# Designing a minibinder against a bacterial COQ10 START domain protein

The target is a bacterial protein annotated as a coenzyme Q-binding protein with a COQ10 START domain.

Target sequence: MVKTAMYSTFAIFCLSSTLCFAAVSDFGSNGLKDLDGQQIQRLVNGEIVFSFTKLTKQEHSGLIEAAVIFNQPPEQTWNLLHRAEDQVKYLKEIKEAKVISRNFLRDTIEFKAKFAFMTFICRVNLTFDKEGLNFCWRLDTKHDGDCLELSGFWRFYPYGQGKTLARYGFAVSLKYIPIFVEDMFKKSMIARSLASVKKYVDSAGKETLSDWVATD

The starting binder is a helical protein of 69 residues: DPIEILDNLSDEQLDKAAKIFVKMYRRNGGHPDVIDPMIRFLFSLKNMDSEEIQEALDEKLEEFDEEER

Computed backbone of the complex, before any changes:
């Protein structure tokens, strides 16, 4: 009885640790791993710093990675960003976000997004590590939606007084859109989306799309 | 560089350019050899101001609407 219970507990712990490790990259103790001095200076000046990684040809689109400094502490940044349904407030491309299921470790969210005046409905499974200040999402392949790929992560690190150094990754591929069209527009669209995220977080969630569309 | 041109578009103009490219792709029977005309269209915008770009995008979209009639 006791040996069986110990094995079951140990197996659950090992599986949980493997999933967390595989989900989000580690960027060193301060979050600055693989950034050079010029990139760090750009971050300090308020810029979003991008890098791109090619995916295999089976995945239709490359991974985009970025770094940004938010003018909020990590816990507030977490609170503002970890509820994916809140994206309708600050991302113009997200028209609806429905919570399909939720518990303390995992959400399933269905997004209705627009690109090129076309609507795409896709589901993601989000996995949270609040103590590690990171979360990731993956396409829910059990649901037949409009995405071929939809995955990414956020990871947050303390930065100075009251700020967050954030690392971001995102991979997307849509059905019925050729990969070279997606690749052509992807950098510009994600750059604009991350600029909106920064405005939302820096304002502590007080500024949203209704504040920007009228002035922009 | 086509990415530089896209970065200078407004949000509305970027969406219109993406719609034009989807329409060009579909008109070309879903074949990727349409990428050369797409790149040429982007470079035609290179030295235009925002109003000129808006007119070019709207004119291109109107061409597709007329062809569909």
């Amino acid at each position: 009885m006791v040996k069986t219970a110990m094995y079951s507990t140990f197996a659950i712990f090992c599986l949980s640790s493997t999933l967390c490790f595989a989900a989000v990259s580690d960027f060193g103790s301060n979050g600055l791993k693989d950034l050079d001095g010029q990139q760090i200076q750009r971050l300090v000046n308020g810029e979003i710093v991008f890098s791109f990684t090619k995916l295999t040809k089976q995945e239709h689109s490359g991974l985009i990675e970025a770094a940004v400094i938010f003018n909020q502490p990590p816990e507030q940044t977490w609170n503002l960003l970890h509820r994916a349904e809140d994206q309708v407030k600050y991302l113009k491309e997200i028209k609806e976000a429905k919570v399909i299921s939720r518990n303390f470790l995992r959400d399933t969210i269905e997004f209705k997004a627009k690109f090129a005046f076309m609507t795409f409905i896709c589901r993601v499974n989000l996995t949270f590590d609040k103590e590690g200040l990171n979360f990731c999402w993956r396409l829910d392949t059990k649901h037949d939606g409009d995405c071929l790929e939809l995955s990414g992560f956020w990871r947050f690190y303390p930065y100075g007084q009251g700020k967050t150094l954030a690392r971001y990754g995102f991979a997307v591929s849509l059905k019925y859109i050729p990969i070279f069209v997606e690749d052509m527009f992807k950098k510009s669209m994600i750059a604009r989306s991350l600029a909106s995220v920064k405005k939302y977080v820096d304002s502590a969630g007080k500024e949203t799309l209704s504040d920007w569309v009228a002035t922009d | 560089d086509p990415i530089e041109i896209l970065d200078n578009l407004s949000d509305e103009q970027l969406d219109k350019a993406a719609k034009i490219f989807v329409k060009m792709y579909r008109r070309n029977g879903g074949h990727p050899d349409v990428i050369d005309p797409m790149i040429r269209f982007l470079f035609s915008l290179k030295n235009m101001d925002s109003e000129e770009i808006q007119e070019a995008l709207d004119e291109k979209l109107e061409e597709f609407d007329e062809e569909e009639r």

The target site includes a helical stretch bearing Phe180, Val181, Met184, Phe185 and Met189, followed along the same face by Arg192, with Lys187 and Ser188 nearby. Strands and loops contribute Lys92, Phe115 to Met118, Tyr176 and Pro178. Below, residues numbered up to 69 belong to the binder, and higher numbers belong to the target. All structures and binding outcomes here are computed, not measured.

## The binder's three helices and the loop after helix 1

What happens if Asp11 changes to Thr and Pro32 to Ala? Asp11, in helix 2, lies against the target's Lys92 and forms a salt bridge with Arg192, while Pro32, in helix 3, only grazes Phe180. The result is a large predicted loss, and the candidate cannot be placed reliably on the target. Removing a negative charge beside two positive ones is a plausible cause, though replacing proline could also alter helix 3.

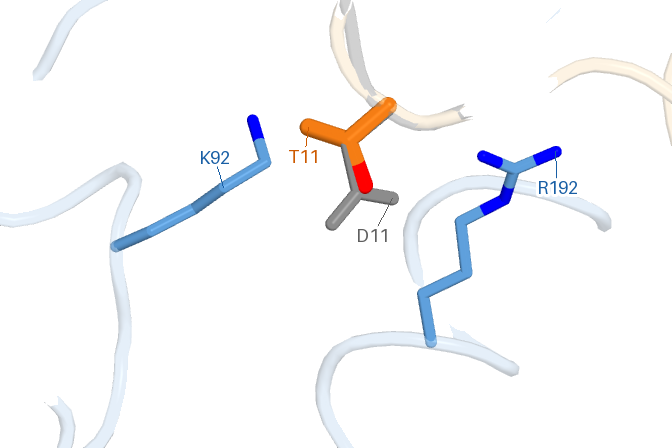
Asp11 to Thr, overlaid on the earlier pose near Lys92 and Arg192, with the old side chain gray, the new one orange and target residues blue. These views use one predicted model apiece and draw its polar contacts as dashes; some don't hold up in repeat predictions, and the text doesn't count them.

How does the starting design respond to Leu9 to Ala with Met38 to Ile? Leu9, in the loop, hydrogen bonds to Arg192 through its backbone, and Met38, in helix 3, rests on Phe180. Again the predicted loss is large, with no dependable pose. Alanine can make the same backbone bond, so any harm there may come from lost bulk supporting the loop. Branched isoleucine may also lack methionine's reach.

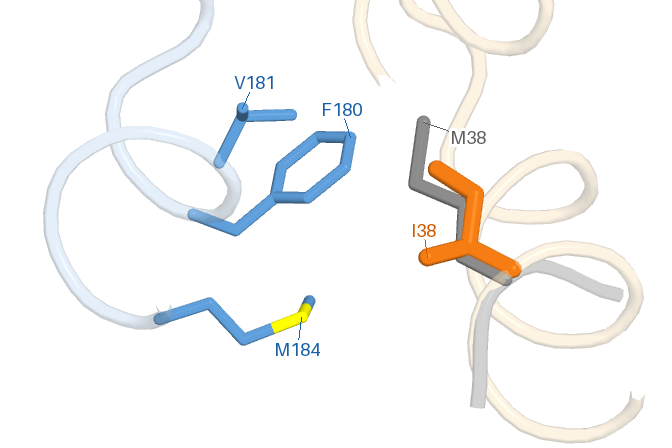
Met38 to Ile, overlaid on the earlier pose beside the target's Phe180, Val181 and Met184.

What about Leu14 to Met and Lys16 to Phe, both in helix 2? Leu14 sits among Phe185, Met189 and Arg192, and Lys16 touches Phe117. Predicted binding is essentially unchanged, so the starting design stays. Met14 keeps leucine's partners and adds Ser188, while Phe16 still touches only Phe117. A similarly sized nonpolar residue at 14 seems acceptable, and the ring at 16 finds no new partner.

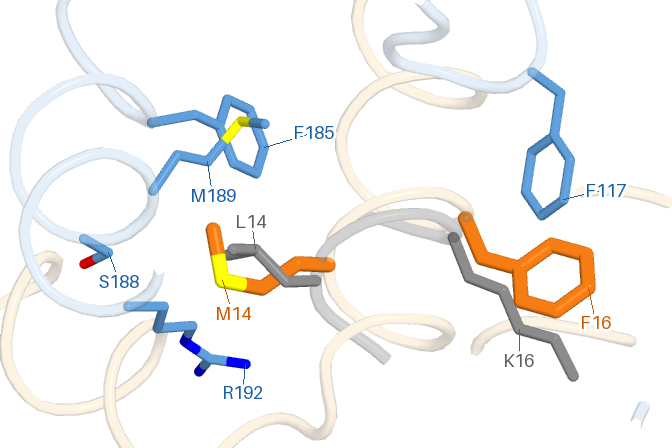
Leu14 to Met and Lys16 to Phe, with the target's Phe117, Phe185, Ser188, Met189 and Arg192.

Suppose Asp7 changes to Gln and Met38 to Asp: what follows? Asp7, in helix 1, hydrogen bonds to Ser188, and Met38 lies on Phe180. This pair brings a large predicted loss and leaves the binding pose uncertain. A carboxylate against an aromatic face is probably costly, but position 7 also changes in length and charge, so the blame cannot be divided.

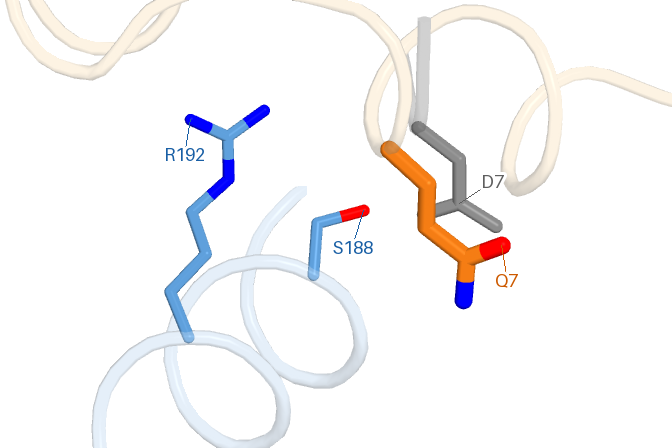
Asp7 to Gln, with the target's Ser188 and Arg192.

## Helix 2 and its neighbors

What comes of Asp11 to Tyr together with Val22 to Ala? Asp11 pairs with Arg192 beside Lys92, and Val22, farther along helix 2, touches Ile177. The candidate shows a predicted loss, and no trustworthy pose emerges. Tyrosine cannot form the salt bridge and alanine offers less nonpolar surface, so either could be responsible.

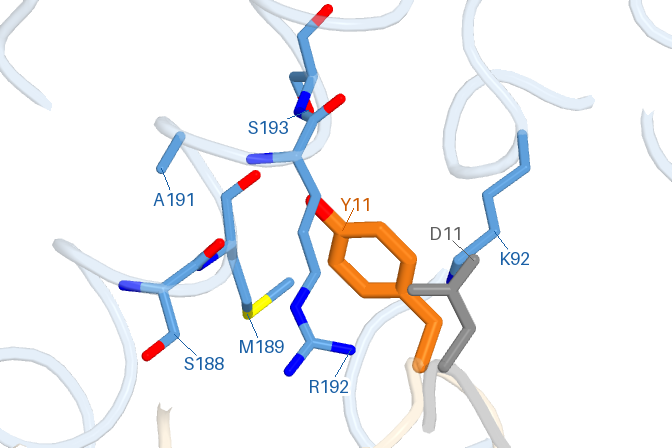
Asp11 to Tyr, overlaid on the earlier pose near the target's Lys92, Ser188, Met189 and Arg192.

How do Leu14 to Phe and Val22 to Ile fare? The leucine contacts Phe185, Met189 and Arg192, and the valine contacts Ile177. They give a predicted gain, and this candidate becomes the best design so far. Phe14 adds Ser188 to its partners and Ile22 adds Pro178, although Ser10 loses a backbone bond to Arg192 and Val34 leaves Phe180. Somewhat larger nonpolar side chains probably fill the interface better. Met14 also reached Ser188, so that contact alone is an unlikely explanation.

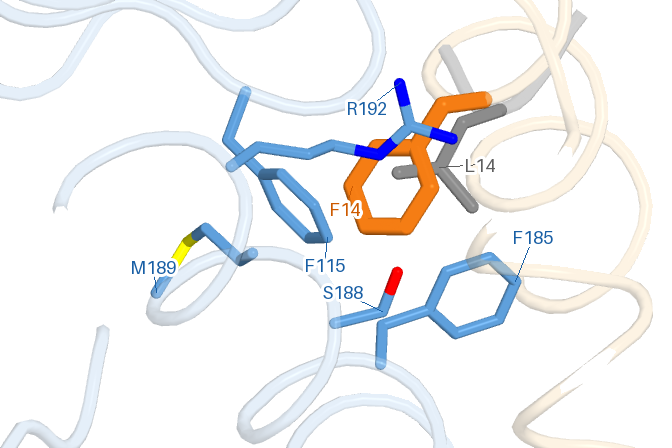
Leu14 to Phe among the target's Phe115, Phe185, Ser188, Met189 and Arg192.

With those two carried forward, what do Asp15 to Trp and Ala17 to Leu do? Asp15 now forms a salt bridge with Lys92, hydrogen bonds to the Ala116 backbone and touches Phe117. Ala17 rests on Phe185. The outcome is a predicted loss. Trp15 hydrogen bonds to Glu93 and spreads over Phe115, Ala116, Phe117 and Met189, while Leu17 stays on Phe185. The wider packing may not repay the loss of aspartate's two polar links, and the binder's Ala18 also leaves Phe115.

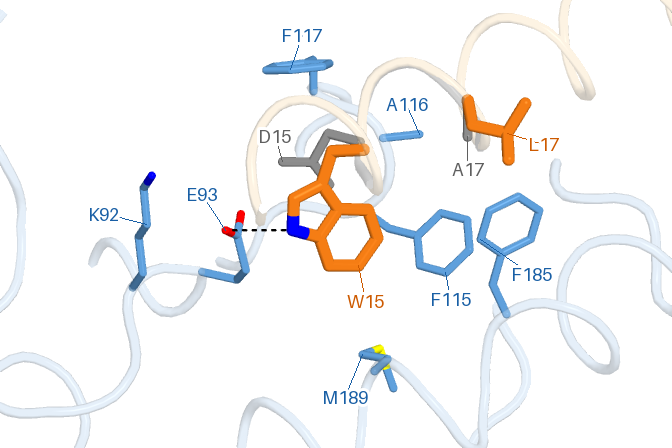
Asp15 to Trp and Ala17 to Leu, with target residues including Lys92, Glu93, Ala116 and Phe185.

What if Ala17 changes to Glu and Lys19 to Arg instead? In the best design so far, these helix 2 residues touch Phe185 and Phe117, respectively. A large predicted loss follows, without a reliable pose. Arginine preserves lysine's charge, so the likelier culprit is glutamate, which brings bulk and charge next to a nonpolar ring.

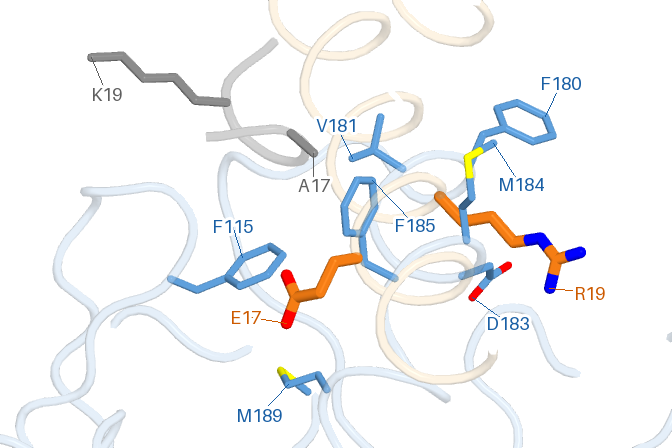
Ala17 to Glu and Lys19 to Arg, overlaid on the earlier pose near target residues including Phe115, Met184 and Phe185.

## Contacts around the target's Phe180 and Ser188

Where do Phe14 to Trp and Ile35 to Met lead? Phe14 lies against Phe185, Ser188, Met189 and Arg192, and Ile35, in helix 3, touches Phe180. They lead to a predicted loss. Trp14 adds Phe115 and a hydrogen bond to Ser188, and Met35 adds Met184, so the contacts do not explain the result. Tryptophan may be too large for a space that accepts leucine, methionine and phenylalanine.

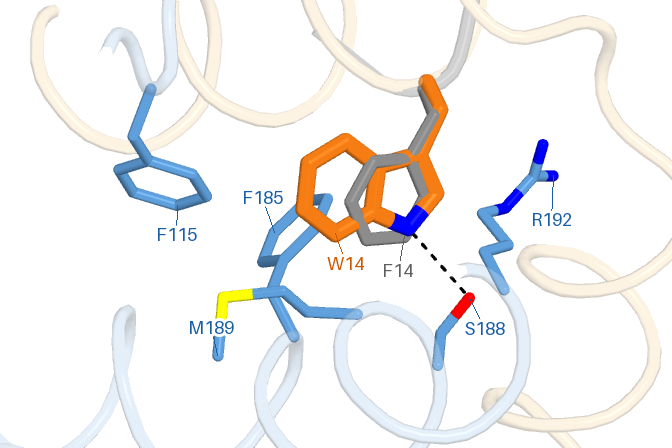
Phe14 to Trp among the target's Phe115, Phe185, Ser188, Met189 and Arg192.

What is the effect of Tyr25 to Trp with Ile35 to Lys? Tyr25, in helix 2, lies on Pro178, and Ile35 on Phe180. This is a predicted gain, and both substitutions join the best design so far. Each new residue keeps the same partner, leaving the cause unclear. The broader indole may cover proline better, and lysine can lay its carbon chain on Phe180 while its charge stays in water.

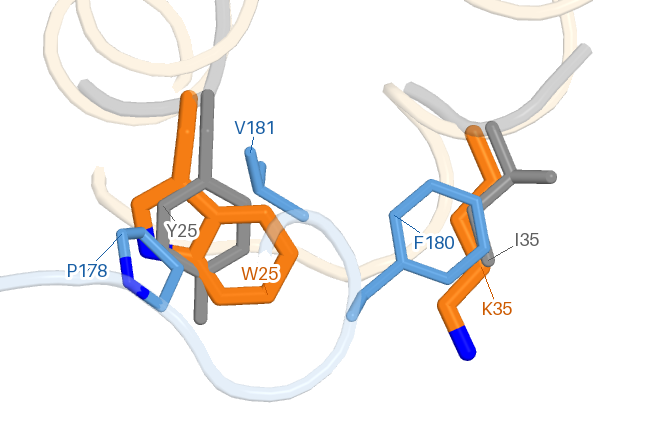
Tyr25 to Trp and Ile35 to Lys, with the target's Pro178, Phe180 and Val181.

How much do Ile3 to His and Ile39 to Val matter? Ile3, in helix 1, touches Lys187, while Ile39, in helix 3, only brushes Met184. The prediction shows no real change, and neither is kept. His3 makes faint contact with Asp183, Met184, Lys187 and Ser188, and Val39 still skims Met184. Both positions seem peripheral enough to tolerate these substitutions.

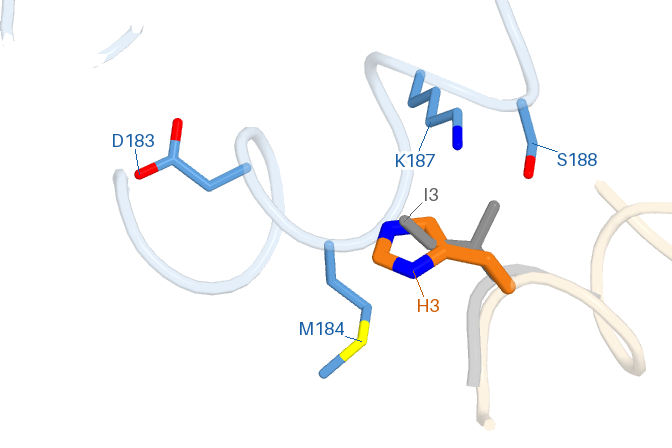
Ile3 to His, with the target's Asp183, Met184, Lys187 and Ser188.

## Helices 1 and 2 near Lys92, Ala116 and Arg192

What results from Asp11 to Leu and Asp15 to Trp? In the best design so far, Asp11 forms salt bridges with both Lys92 and Arg192, while Asp15 hydrogen bonds to the Ala116 backbone and touches Ala116 and Phe117. The two produce a predicted loss. Leu11 merely rests on Lys92, and Trp15 again bonds to Glu93 instead of Ala116, packing on Phe115, Ala116 and Met189. Added nonpolar surface seems a poor trade for these polar links, consistent with the other candidates lacking an acid at 11 or 15.

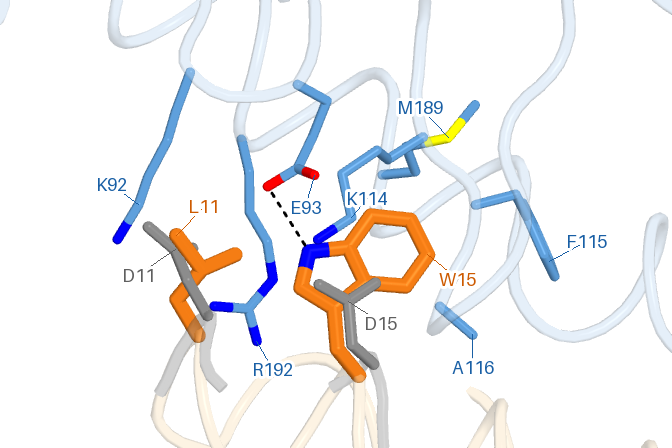
Asp15 to Trp and Asp11 to Leu, with target residues including Lys92, Glu93, Ala116 and Arg192.

How does the design take Asp7 to Gln with Leu42 to Ser? Asp7 hydrogen bonds to Ser188 and, through its backbone, to Arg192. Leu42, in helix 3, has only slight contact with Met184. The predicted loss is large. Gln7 keeps the backbone bond and touches Ser188 without bonding to it, Ser42 has no lasting target contact, and Asp15 loses its bond to Ala116. Both candidates carrying Gln7 fare badly, which suggests aspartate matters, though serine could also weaken the binder's own core.

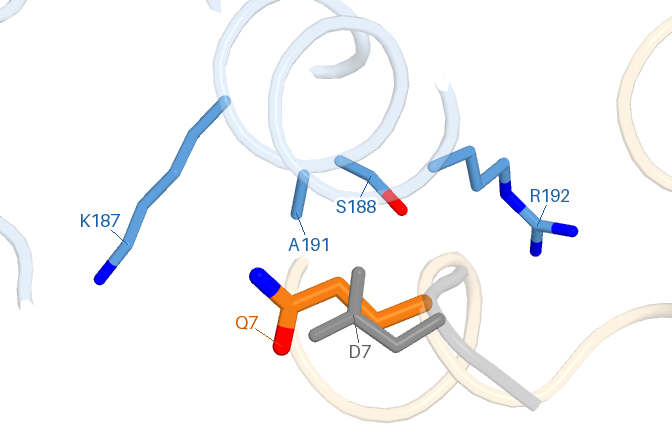
Asp7 to Gln, with the target's Lys187, Ser188, Ala191 and Arg192.

What should we expect from Leu6 to Trp and Ala18 to Val? Leu6, in helix 1, contacts Met184 and Phe185 and makes a backbone bond to Arg192. Ala18, in helix 2, sits against Phe115, Ala116 and Phe185. This candidate suffers a large predicted loss. Trp6 adds Ser188 and a bond to the Met184 backbone, but Val18 loses Phe115. Asp7 also loses its backbone bond to Arg192, and Asp15 its bond to Ala116. Extra bulk at one or both positions probably shifts the helices.

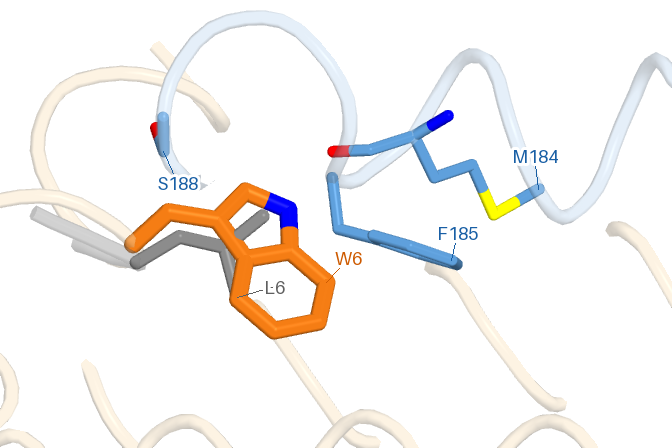
Leu6 to Trp, with the target's Met184, Phe185 and Ser188.

And what of Asp15 to Glu with Phe21 to Val? Asp15 bonds to the Ala116 backbone and touches Ala116 and Phe117, while Phe21, also in helix 2, covers Val181, Met184 and Phe185. The pair yields a predicted gain and is kept. Glu15 preserves the hydrogen bond and now contacts Phe115 and Ala116, while Val21 retains Val181 and Phe185. Elsewhere, Asp7 gains a salt bridge with Lys187, Lys19 reaches Ala116 and Ile22 reaches Phe117, as Leu6, Lys16 and Ala17 each give up a contact. A longer acid and a smaller nonpolar residue may together let the binder settle differently.

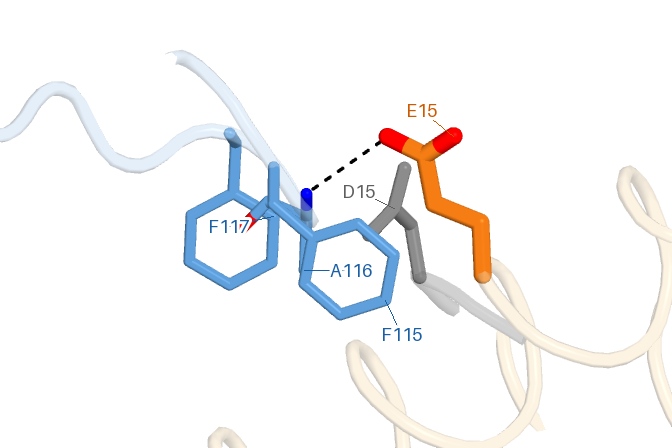
Asp15 to Glu, with the target's Phe115, Ala116 and Phe117.

## The resulting interface

That candidate is the best overall, with a large predicted gain over the start and a confidently modelled interface. It carries Phe14, Glu15, Val21, Ile22, Trp25 and Lys35. These arrived in pairs, so none can be credited alone.

Final sequence: DPIEILDNLSDEQFEKAAKIVIKMWRRNGGHPDVKDPMIRFLFSLKNMDSEEIQEALDEKLEEFDEEER

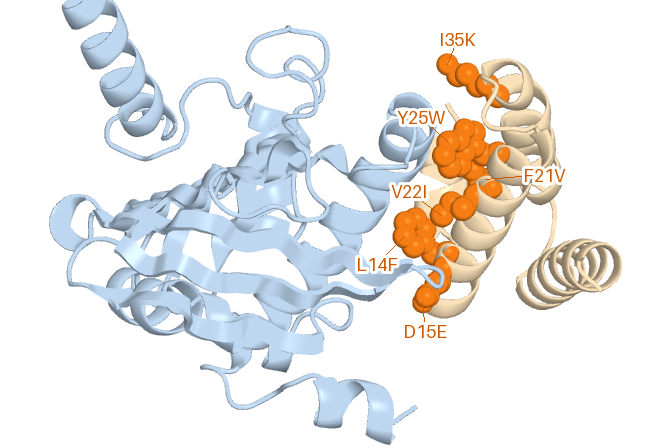
The whole final complex, with the target pale blue, the binder pale orange and side chains that differ from the start as orange spheres.

The predictions favor a nonpolar face on binder helix 2, sized to fit the target. Phe14 sits among Phe115, Phe185, Met189 and Arg192, small Ala18 and Val21 meet Phe185, Ile22 meets Phe117 and Met118, and Trp25 covers Tyr176 and Pro178. Leu6 adds packing on Phe185, while the flexible chains of Lys35 and Met38 lie on Phe180.

Around that face, they favor acids: Asp7 for Lys187 and Ser188, Asp11 for Lys92 and Arg192, and Glu15 for the Ala116 backbone. The backbone at binder positions 6 and 9 also holds Arg192. The predictions argue against removing those acids, placing a carboxylate at 17 or 38, enlarging Ala17 or Ala18, or putting tryptophan at 6, 14 or 15, even where it adds contacts.